Student: The target is cobalamin adenosyltransferase from Gammaproteobacteria.

Its sequence is: MLVNDSSLGWETANSIAKAACQYAADNNLRICTWVLDRHGNPLAMQRINNAPMPSTEIARGKAYTAVSFGFGTHLWQERLATKPHLLAGLNVQEGVVMFGGGLPIKHEGVIVGAIGVSGASEAQDQECAEAGIAAITQLSN

The starting minibinder is: SNGMNPVQTEQLREGIERLIAILAKNLGLSDEEVEKMYQIMDRLIAKGLREGETAQEVMFEHIDAV

Backbone model:
Amino acid sequence: MLVNDSSLGWETANSIAKAACQYAADNNLRICTWVLDRHGNPLAMQRINNAPMPSTEIARGKAYTAVSFGFGTHLWQERLATKPHLLAGLNVQEGVVMFGGGLPIKHEGVIVGAIGVSGASEAQDQECAEAGIAAITQLSN
Amino acid sequence: SNGMNPVQTEQLREGIERLIAILAKNLGLSDEEVEKMYQIMDRLIAKGLREGETAQEVMFEHIDAV
């Protein structure tokens, strides 16, 4: 039995990472970003000089979490605010990051990969990730 | 119909199964609790999403039986 999956190509992944970093640079932010394919393989990584050292692994964790669960990492805290038992169970899982800045990348409703951004505020990391995804929408036009 | 194509349906299933596995391991859920979570998953996939829902929202609303 063969399985067919749509997954993000490396050239598009590079464009997404560049767009996220360009948005960060334009706003005087120092971030690291990872773009993963549908299977969690790293396709692109871009670190702006002097981004915080922990940002590299945190950004990867955000992308991994987004592609694994299928929704943005900003949604966890709000949705589990009244369920600390579940939040605790997820927080101890290695590689799961439940702060904003991770977004699935979708094409025609299908998840094809994810982006993760770390290095600025949670809201700014989210904005950088959104800017990266906006580049794929423009390329599809 | 539930408004999802087969690929979207399988991605939803995979995401929910990963969540169940992580919670079962890290919280020490009983076999009964895990079975309840799978029953919620089966209903969500079979019935589809209500207008305006995301799979994540529906899953979290119904998982509190655990």
């Amino acid at each position: 039995m063969l399985v067919n999956d749509s997954s993000l190509g490396w050239e598009t992944a590079n464009s997404i990472a560049k767009a996220a970093c360009q948005y960060a640079a334009d706003n005087n932010l120092r971030i690291c970003t990872w773009v993963l394919d549908r299977h969690g393989n790293p396709l692109a990584m871009q670190r702006i000089n002097n981004a915080p050292m922990p940002s590299t692994e945190i950004a990867r964790g955000k992308a991994y979490t987004a592609v694994s669960f299928g929704f943005g990492t900003h949604l966890w805290q709000e949705r589990l605010a009244t369920k600390p038992h579940l939040l605790a169970g997820l927080n101890v899982q290695e590689g799961v990051v439940m702060f904003g800045g991770g977004l699935p990348i979708k094409h025609e409703g299908v998840i094809v990969g994810a982006i993760g951004v770390s290095g600025a505020s949670e809201a700014q990391d989210q904005e950088c990730a959104e800017a990266g995804i906006a580049a794929i929408t423009q390329l599809s036009n | 119909s539930n408004g999802m194509n087969p690929v979207q349906t399988e991605q939803l299933r995979e995401g929910i199964e990963r969540l169940i596995a992580i919670l079962a391991k890290n919280l020490g859920l009983s076999d009964e609790e895990v079975e309840k979570m799978y029953q919620i998953m089966d209903r969500l996939i079979a019935k589809g999403l209500r207008e305006g829902e995301t799979a994540q929202e529906v899953m979290f609303e119904h998982i509190d039986a655990v």

All structures and binding outcomes here are computational estimates, not measurements.

What happens to the binder with proline in place of Leu27 and glutamine in place of Glu61?

Tutor: Predicted affinity falls, so the starting design remains the parent. Leu27, in helix 1, rests against target His85 and Gly89, while Glu61, in helix 3, only grazes target Lys83. The mutant cannot be placed reliably. Proline may distort the helix, but its effect is not isolated.

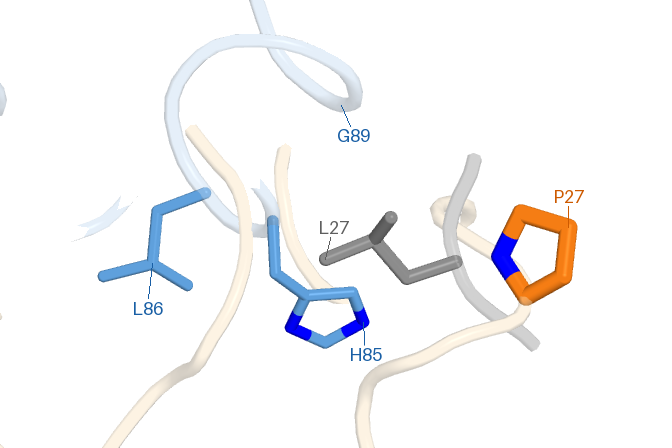
Proline in place of Leu27, overlaid on the parent's pose near target His85, Leu86 and Gly89, with the old side chain gray, the new orange and target residues blue. Only one of the repeated predictions is pictured each time, with dashes for its possible hydrogen bonds; only those that persist from model to model count as bonds in the text.

Student: What about arginine in place of Glu10 and glutamate in place of Arg43?

Tutor: This is a far better predicted binder and becomes the parent. Glu10, in helix 1, has no stable partner, whereas Arg10 lies against target Val3, hydrogen-bonds to the backbone of Asn4 and forms a salt bridge with Asp5. Position 43, in helix 2, makes no lasting contact either way, so matching that aspartate's charge is the likelier explanation. Elsewhere, binder Lys25 gains a hydrogen bond to target Gln93, and binder Glu57 loses its salt bridge to target Arg79.

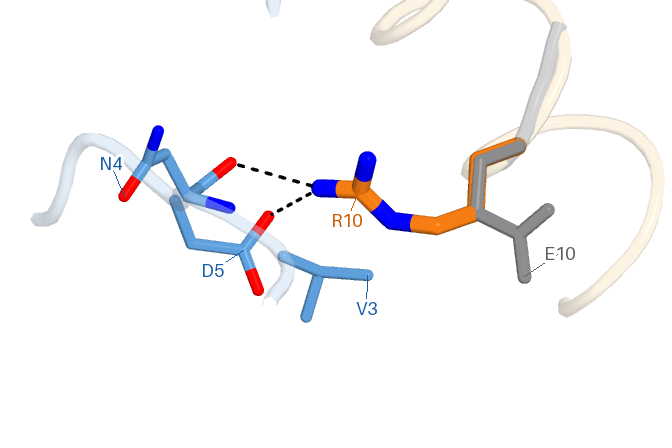
Arginine in place of Glu10, beside target Val3, Asn4 and Asp5.

Student: And leucine in place of Val7, glycine in place of Glu14 and serine in place of Asp64?

Tutor: Together they are predicted to weaken binding greatly. In the parent, Val7 touches target Val110, while Glu14 and Asp64 form salt bridges with target Arg38 and Arg79, respectively. The mutant's position is uncertain, but removing both acids plausibly costs those pairings, and glycine may loosen helix 1.

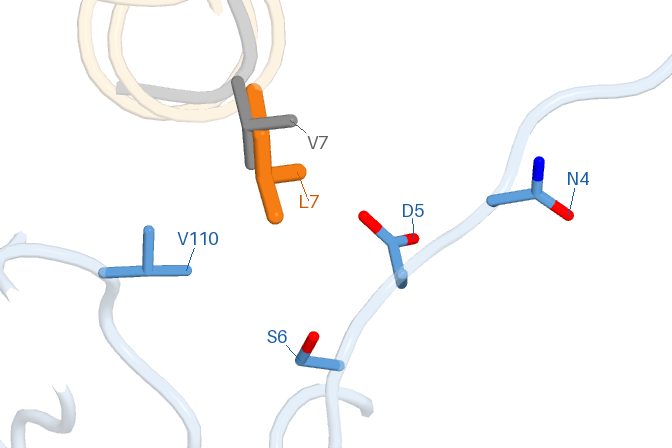
Leucine in place of Val7, near target Asn4, Asp5 and Val110.

Student: How does the mutant with phenylalanine in place of Leu23 and histidine in place of Leu27 fare?

Tutor: It is a much poorer predicted binder. These helix 1 leucines cover the target's His85, Leu86, Gly89 and Leu90. Rigid rings may fit that helical surface badly, though there is no dependable model of their contacts.

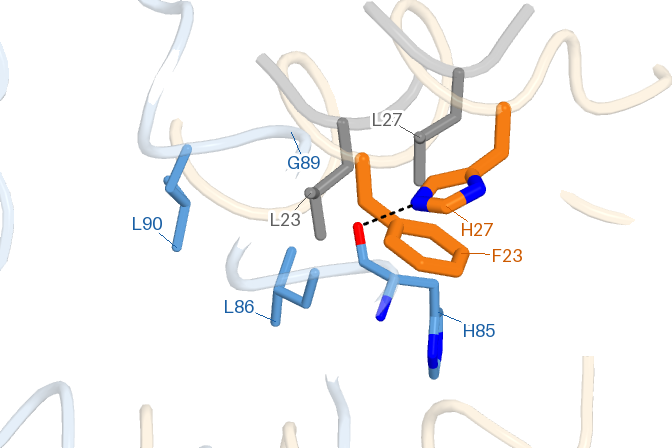
Phenylalanine in place of Leu23 and histidine in place of Leu27, by target His85, Leu86, Gly89 and Leu90.

Student: What follows from leucine in place of Lys25 and proline in place of Asp64?

Tutor: Predicted affinity drops sharply, and no clear binding arrangement emerges. Leucine cannot reproduce Lys25's hydrogen bond to target Gln93. Proline cannot replace Asp64's salt bridge to target Arg79, and may also disturb the end of helix 3, where a backbone hydrogen bond reaches target Lys83.

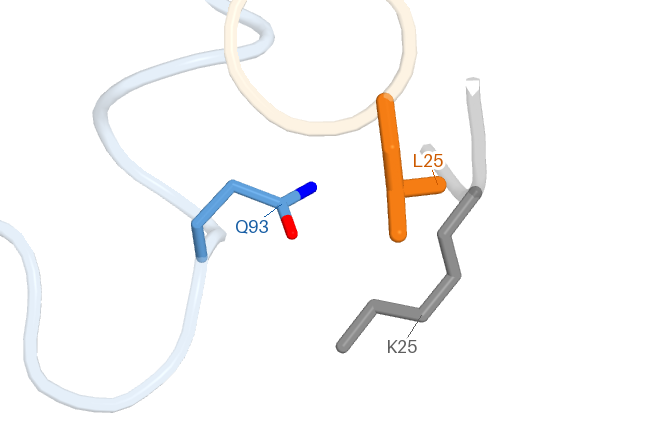
Leucine in place of Lys25, near target Gln93.

Student: What of tyrosine in place of Gln11, glutamine in place of Ile22 and histidine in place of Leu27?

Tutor: Binding is predicted to be far weaker. Gln11 hydrogen-bonds to the backbone of target Ile111, and Ile22 nestles among target Phe69, Leu90 and Gln93. The mutant's contacts are unresolved; losing a polar anchor and making a hydrophobic contact polar could both hurt.

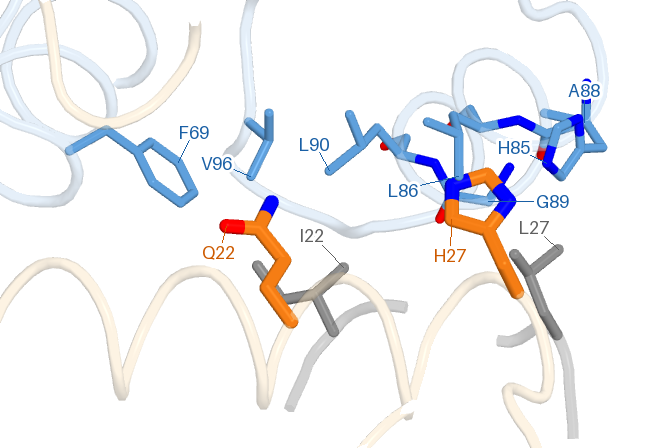
Histidine in place of Leu27 and glutamine in place of Ile22, overlaid on the parent's pose near target Phe69, His85, Gly89 and Leu90.

Student: And isoleucine in place of Gly15, glycine in place of Leu27 and aspartate in place of Ala65?

Tutor: That is a poorer predicted binder. Ile15, in helix 1, makes fuller contact with target Phe69, but Gly27 gives up target His85 and Gly89, and Asp65 loses alanine's faint contact with target Lys83. The added packing apparently fails to offset the losses.

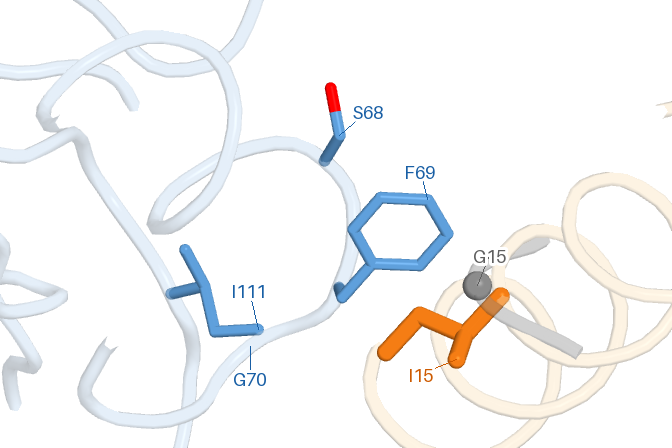
Isoleucine in place of Gly15, near target Ser68 and Phe69.

Student: How about leucine in place of Arg10, leucine in place of Asn26 and methionine in place of Gln56?

Tutor: Predicted affinity falls steeply, with no trustworthy placement. In the parent, Arg10 pairs with target Asp5, Asn26 hydrogen-bonds to target Gln93 and the Gly89 backbone, and Gln56 touches target Phe71 and Leu75. Leucine side chains cannot supply those polar bonds, which probably contributes.

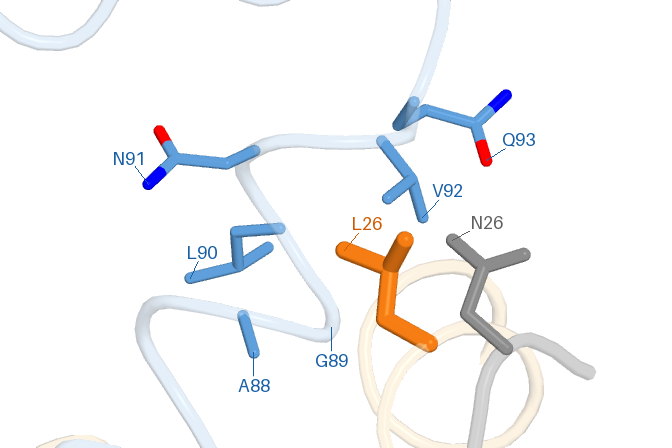
Leucine in place of Asn26, overlaid on the parent's pose near target Gly89, Val92 and Gln93.

Student: What do lysine in place of Leu27 and valine in place of Ile63 do?

Tutor: They are predicted to weaken binding. Leu27's packing against target His85 and Gly89 disappears, as does that of Ile63, in helix 3, against target Trp76. Both replacements merely brush target Leu86, suggesting that a charged side chain and a shorter one cover this surface less well.

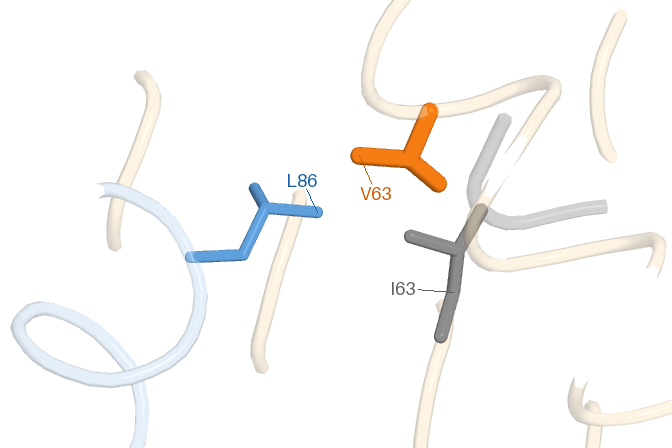
Valine in place of Ile63 near target Leu86, with the parent overlaid on the mutant's pose.

Student: And glutamine in place of Asn26, phenylalanine in place of Leu27 and leucine in place of Phe60?

Tutor: The mutant is a far poorer predicted binder. Gln26 still touches target Gly89 but lacks asparagine's hydrogen bonds, perhaps because it is too long. Phe27 moves to target Leu86, and Leu60, in helix 3, trades target Phe71 and Leu75 for Trp76. Any of these could contribute.

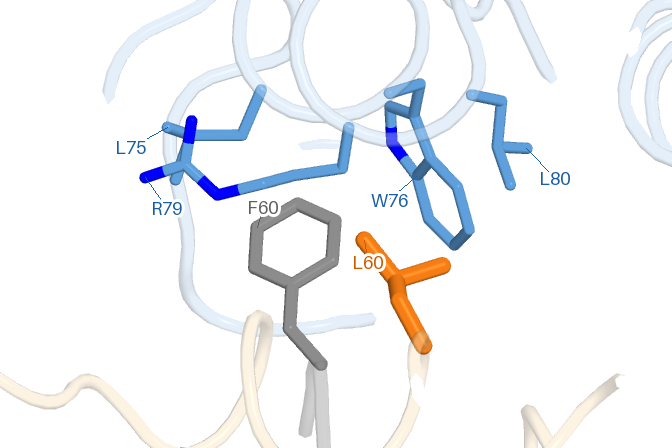
Leucine in place of Phe60 near target Leu75, Trp76 and Arg79, with the parent overlaid on the mutant's pose.

Student: What if leucine in place of Phe60 comes with arginine in place of Gln11?

Tutor: Predicted affinity again falls a long way, and the binding geometry is unclear. Gln11 sits against target Arg38, so arginine there may be repelled. Leucine also lacks the broad ring that Phe60 lays against target Phe71, Leu75 and Arg79.

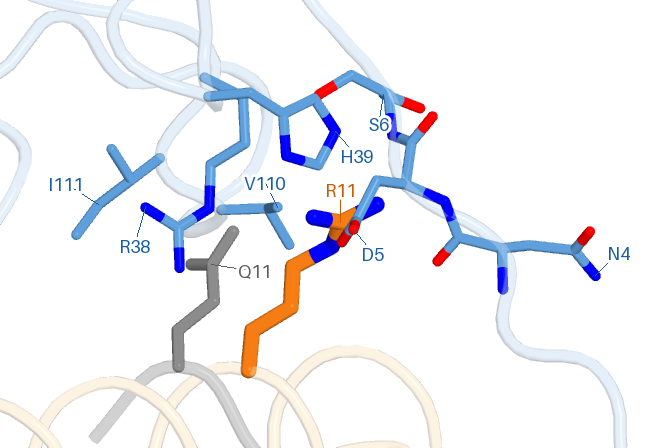
Arginine in place of Gln11, overlaid on the parent's pose near target Arg38, Val110 and Ile111.

Student: What about arginine in place of Lys25, arginine in place of Lys36 and isoleucine in place of Val66?

Tutor: Predicted affinity rises greatly, making this the parent. Ile66, at the binder's tail, touches target Leu86 as valine does, possibly covering it better. Arg25 loses the hydrogen bond to target Gln93, and position 36, in helix 2, has no persistent contact before or after. The contacts do not explain so large a gain.

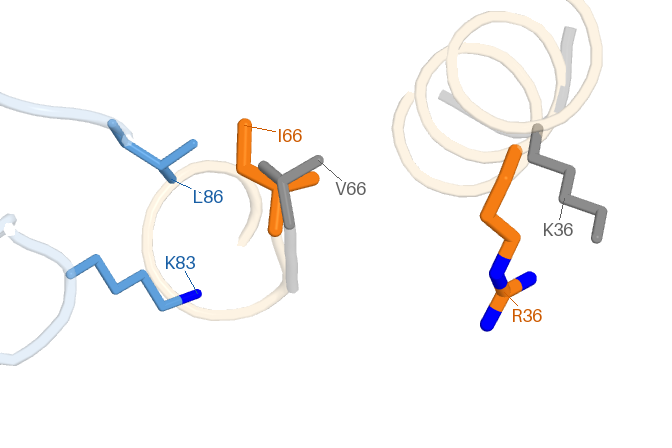
Isoleucine in place of Val66 and arginine in place of Lys36, with target Lys83 and Leu86.

Student: And serine in place of Gln8 with methionine in place of Leu19?

Tutor: These are predicted to weaken binding substantially. In helix 1, Ser8 keeps the hydrogen bond to the backbone of target Gly109 but loses packing against Gly109 and Val110. Met19 retains target Phe69 and Trp76 while exchanging Leu90 for Phe71. The binder shifts, and its Asn26 no longer bonds to target Gln93, so the cost may extend beyond the substituted sites.

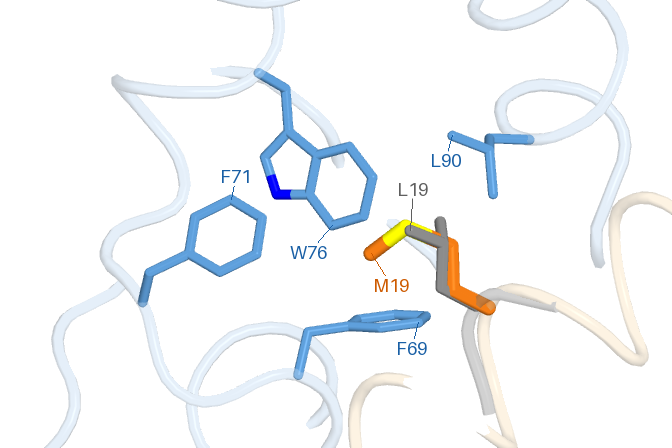
Methionine in place of Leu19, among target Phe69, Phe71, Trp76 and Leu90.

Student: How do lysine in place of Arg25 and glutamate in place of Gln56 fare?

Tutor: They are predicted to strengthen binding, and both carry forward into the new parent. Restoring Lys25 recovers the hydrogen bond to target Gln93. In helix 3, Glu56 settles against target Phe71, whereas Gln56 only skims target Leu75. Either substitution could account for the gain.

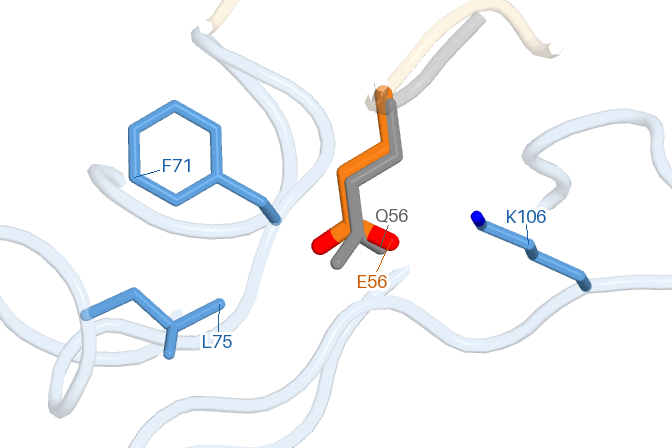
Glutamate in place of Gln56, with target Phe71, Leu75 and Lys106.

Student: What of threonine in place of Lys25 and tyrosine in place of Leu27?

Tutor: This is a much poorer predicted binder. Tyr27 adds hydrogen bonds to the target backbone at His85 and Gly89, but Thr25 loses target Gln93. Binder Leu19 and Ile66 also lose their packing on target Trp76 and Leu86, respectively. The new bonds seem insufficient to compensate.

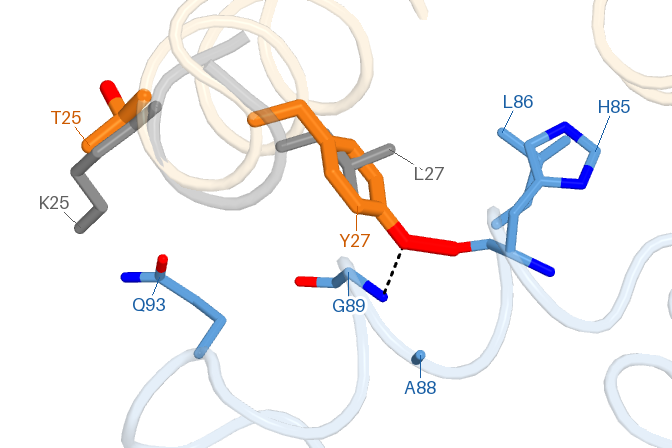
Tyrosine in place of Leu27 and threonine in place of Lys25, near target His85, Gly89 and Gln93.

Student: And leucine in place of Asn5 with tyrosine in place of Phe60?

Tutor: Predicted affinity falls. Position 5, in a binder loop, hardly reaches target Val110 either way. Tyr60 keeps phenylalanine's target partners, Phe71, Leu75 and Arg79, although binder Glu56 leaves target Phe71. The added hydroxyl may be unwelcome, but the contacts offer no clear cause.

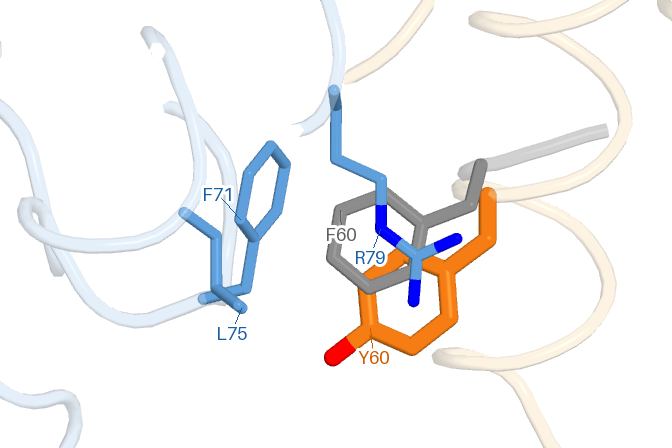
Tyrosine in place of Phe60, beside target Phe71, Leu75 and Arg79.

Student: What happens with alanine in place of Arg10 and valine in place of Ile66?

Tutor: Binding is predicted to weaken. Ala10 loses arginine's contacts with target Val3, Asn4 and Asp5, and Val66 makes only glancing contact with target Lys83 and Leu86. That fits a benefit from the longer side chains without separating their roles.

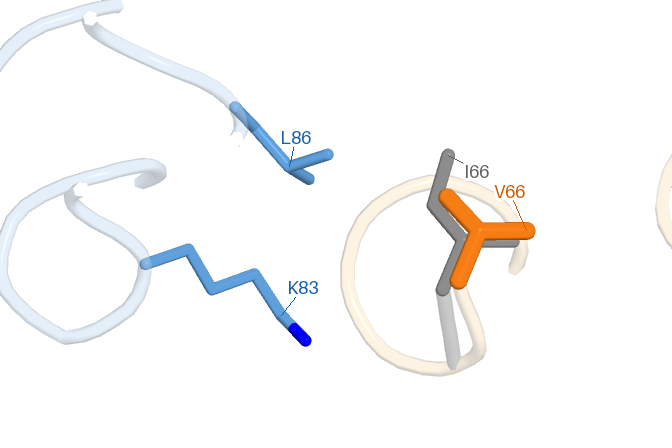
Valine in place of Ile66, near target Lys83 and Leu86.

Student: How about asparagine in place of Lys25 and tryptophan in place of Glu56?

Tutor: Predicted affinity drops markedly. Trp56 reaches target Phe69 as well as Phe71, but binder Met59 loses its contact with that same Phe71, and Asn25 loses the bond to target Gln93. The bulky ring may displace existing packing.

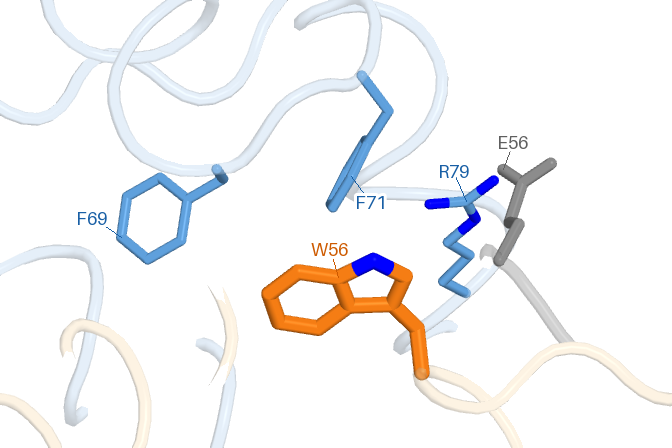
Tryptophan in place of Glu56 near target Phe69, Phe71 and Arg79, with the parent overlaid on the mutant's pose.

Student: And leucine in place of Asn26 with serine in place of Leu27?

Tutor: That gives a far poorer predicted binder. Leu26 lies against target Gly89, Val92 and Gln93 without asparagine's hydrogen bonds, and Ser27 loses contact with target Gly89. Binder Lys25 also loses its bond to target Gln93. Filling the space at position 26 may not be enough, though serine could share the blame.

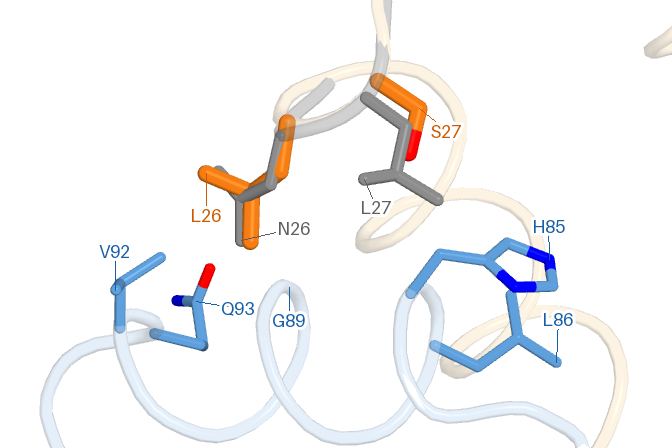
Leucine in place of Asn26 and serine in place of Leu27, near target Gly89, Val92 and Gln93.

Student: Which design comes out best overall?

Tutor: The current parent, a far better predicted binder than the start, with a confidently modelled interface. It carries arginine in place of Glu10, arginine in place of Lys36, glutamate in place of Arg43, glutamate in place of Gln56 and isoleucine in place of Val66.

Its sequence is: SNGMNPVQTRQLREGIERLIAILAKNLGLSDEEVERMYQIMDELIAKGLREGETAEEVMFEHIDAI

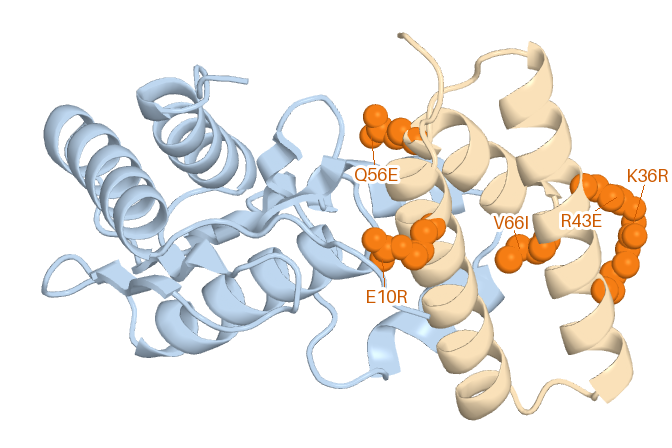
The whole final complex, with the target pale blue, the binder pale orange and side chains that differ from the start as orange spheres.

Student: So what does this target want from a binder?

Tutor: The predictions favor hydrophobic packing from helices 1 and 3, bordered by well-matched polar groups. Because the substitutions come in combinations, each position's preference is an inference.

On helix 1, they favor Arg10 opposite target Asp5, Glu14 opposite target Arg38, and glutamines at 8 and 11 to bond with the target backbone. Aliphatic side chains at 19, 22, 23 and 27 cover the target's Phe69, Trp76, Leu86, Gly89 and Leu90, while binder Lys25 and Asn26 hydrogen-bond to target Gln93. On helix 3, Glu56, Met59, Phe60 and Ile63 gather around target Phe71, and binder Asp64 pairs with target Arg79. At the binder's tail, Ile66 covers target Leu86.

The predictions argue against stripping out those polar anchors, shortening the hydrophobic contacts or putting proline in the helices. Every mutant that replaces Leu27 fares worse, as do those with new rings at 11, 23 or 56. An extra contact appears to be worth little when its neighbors lose theirs.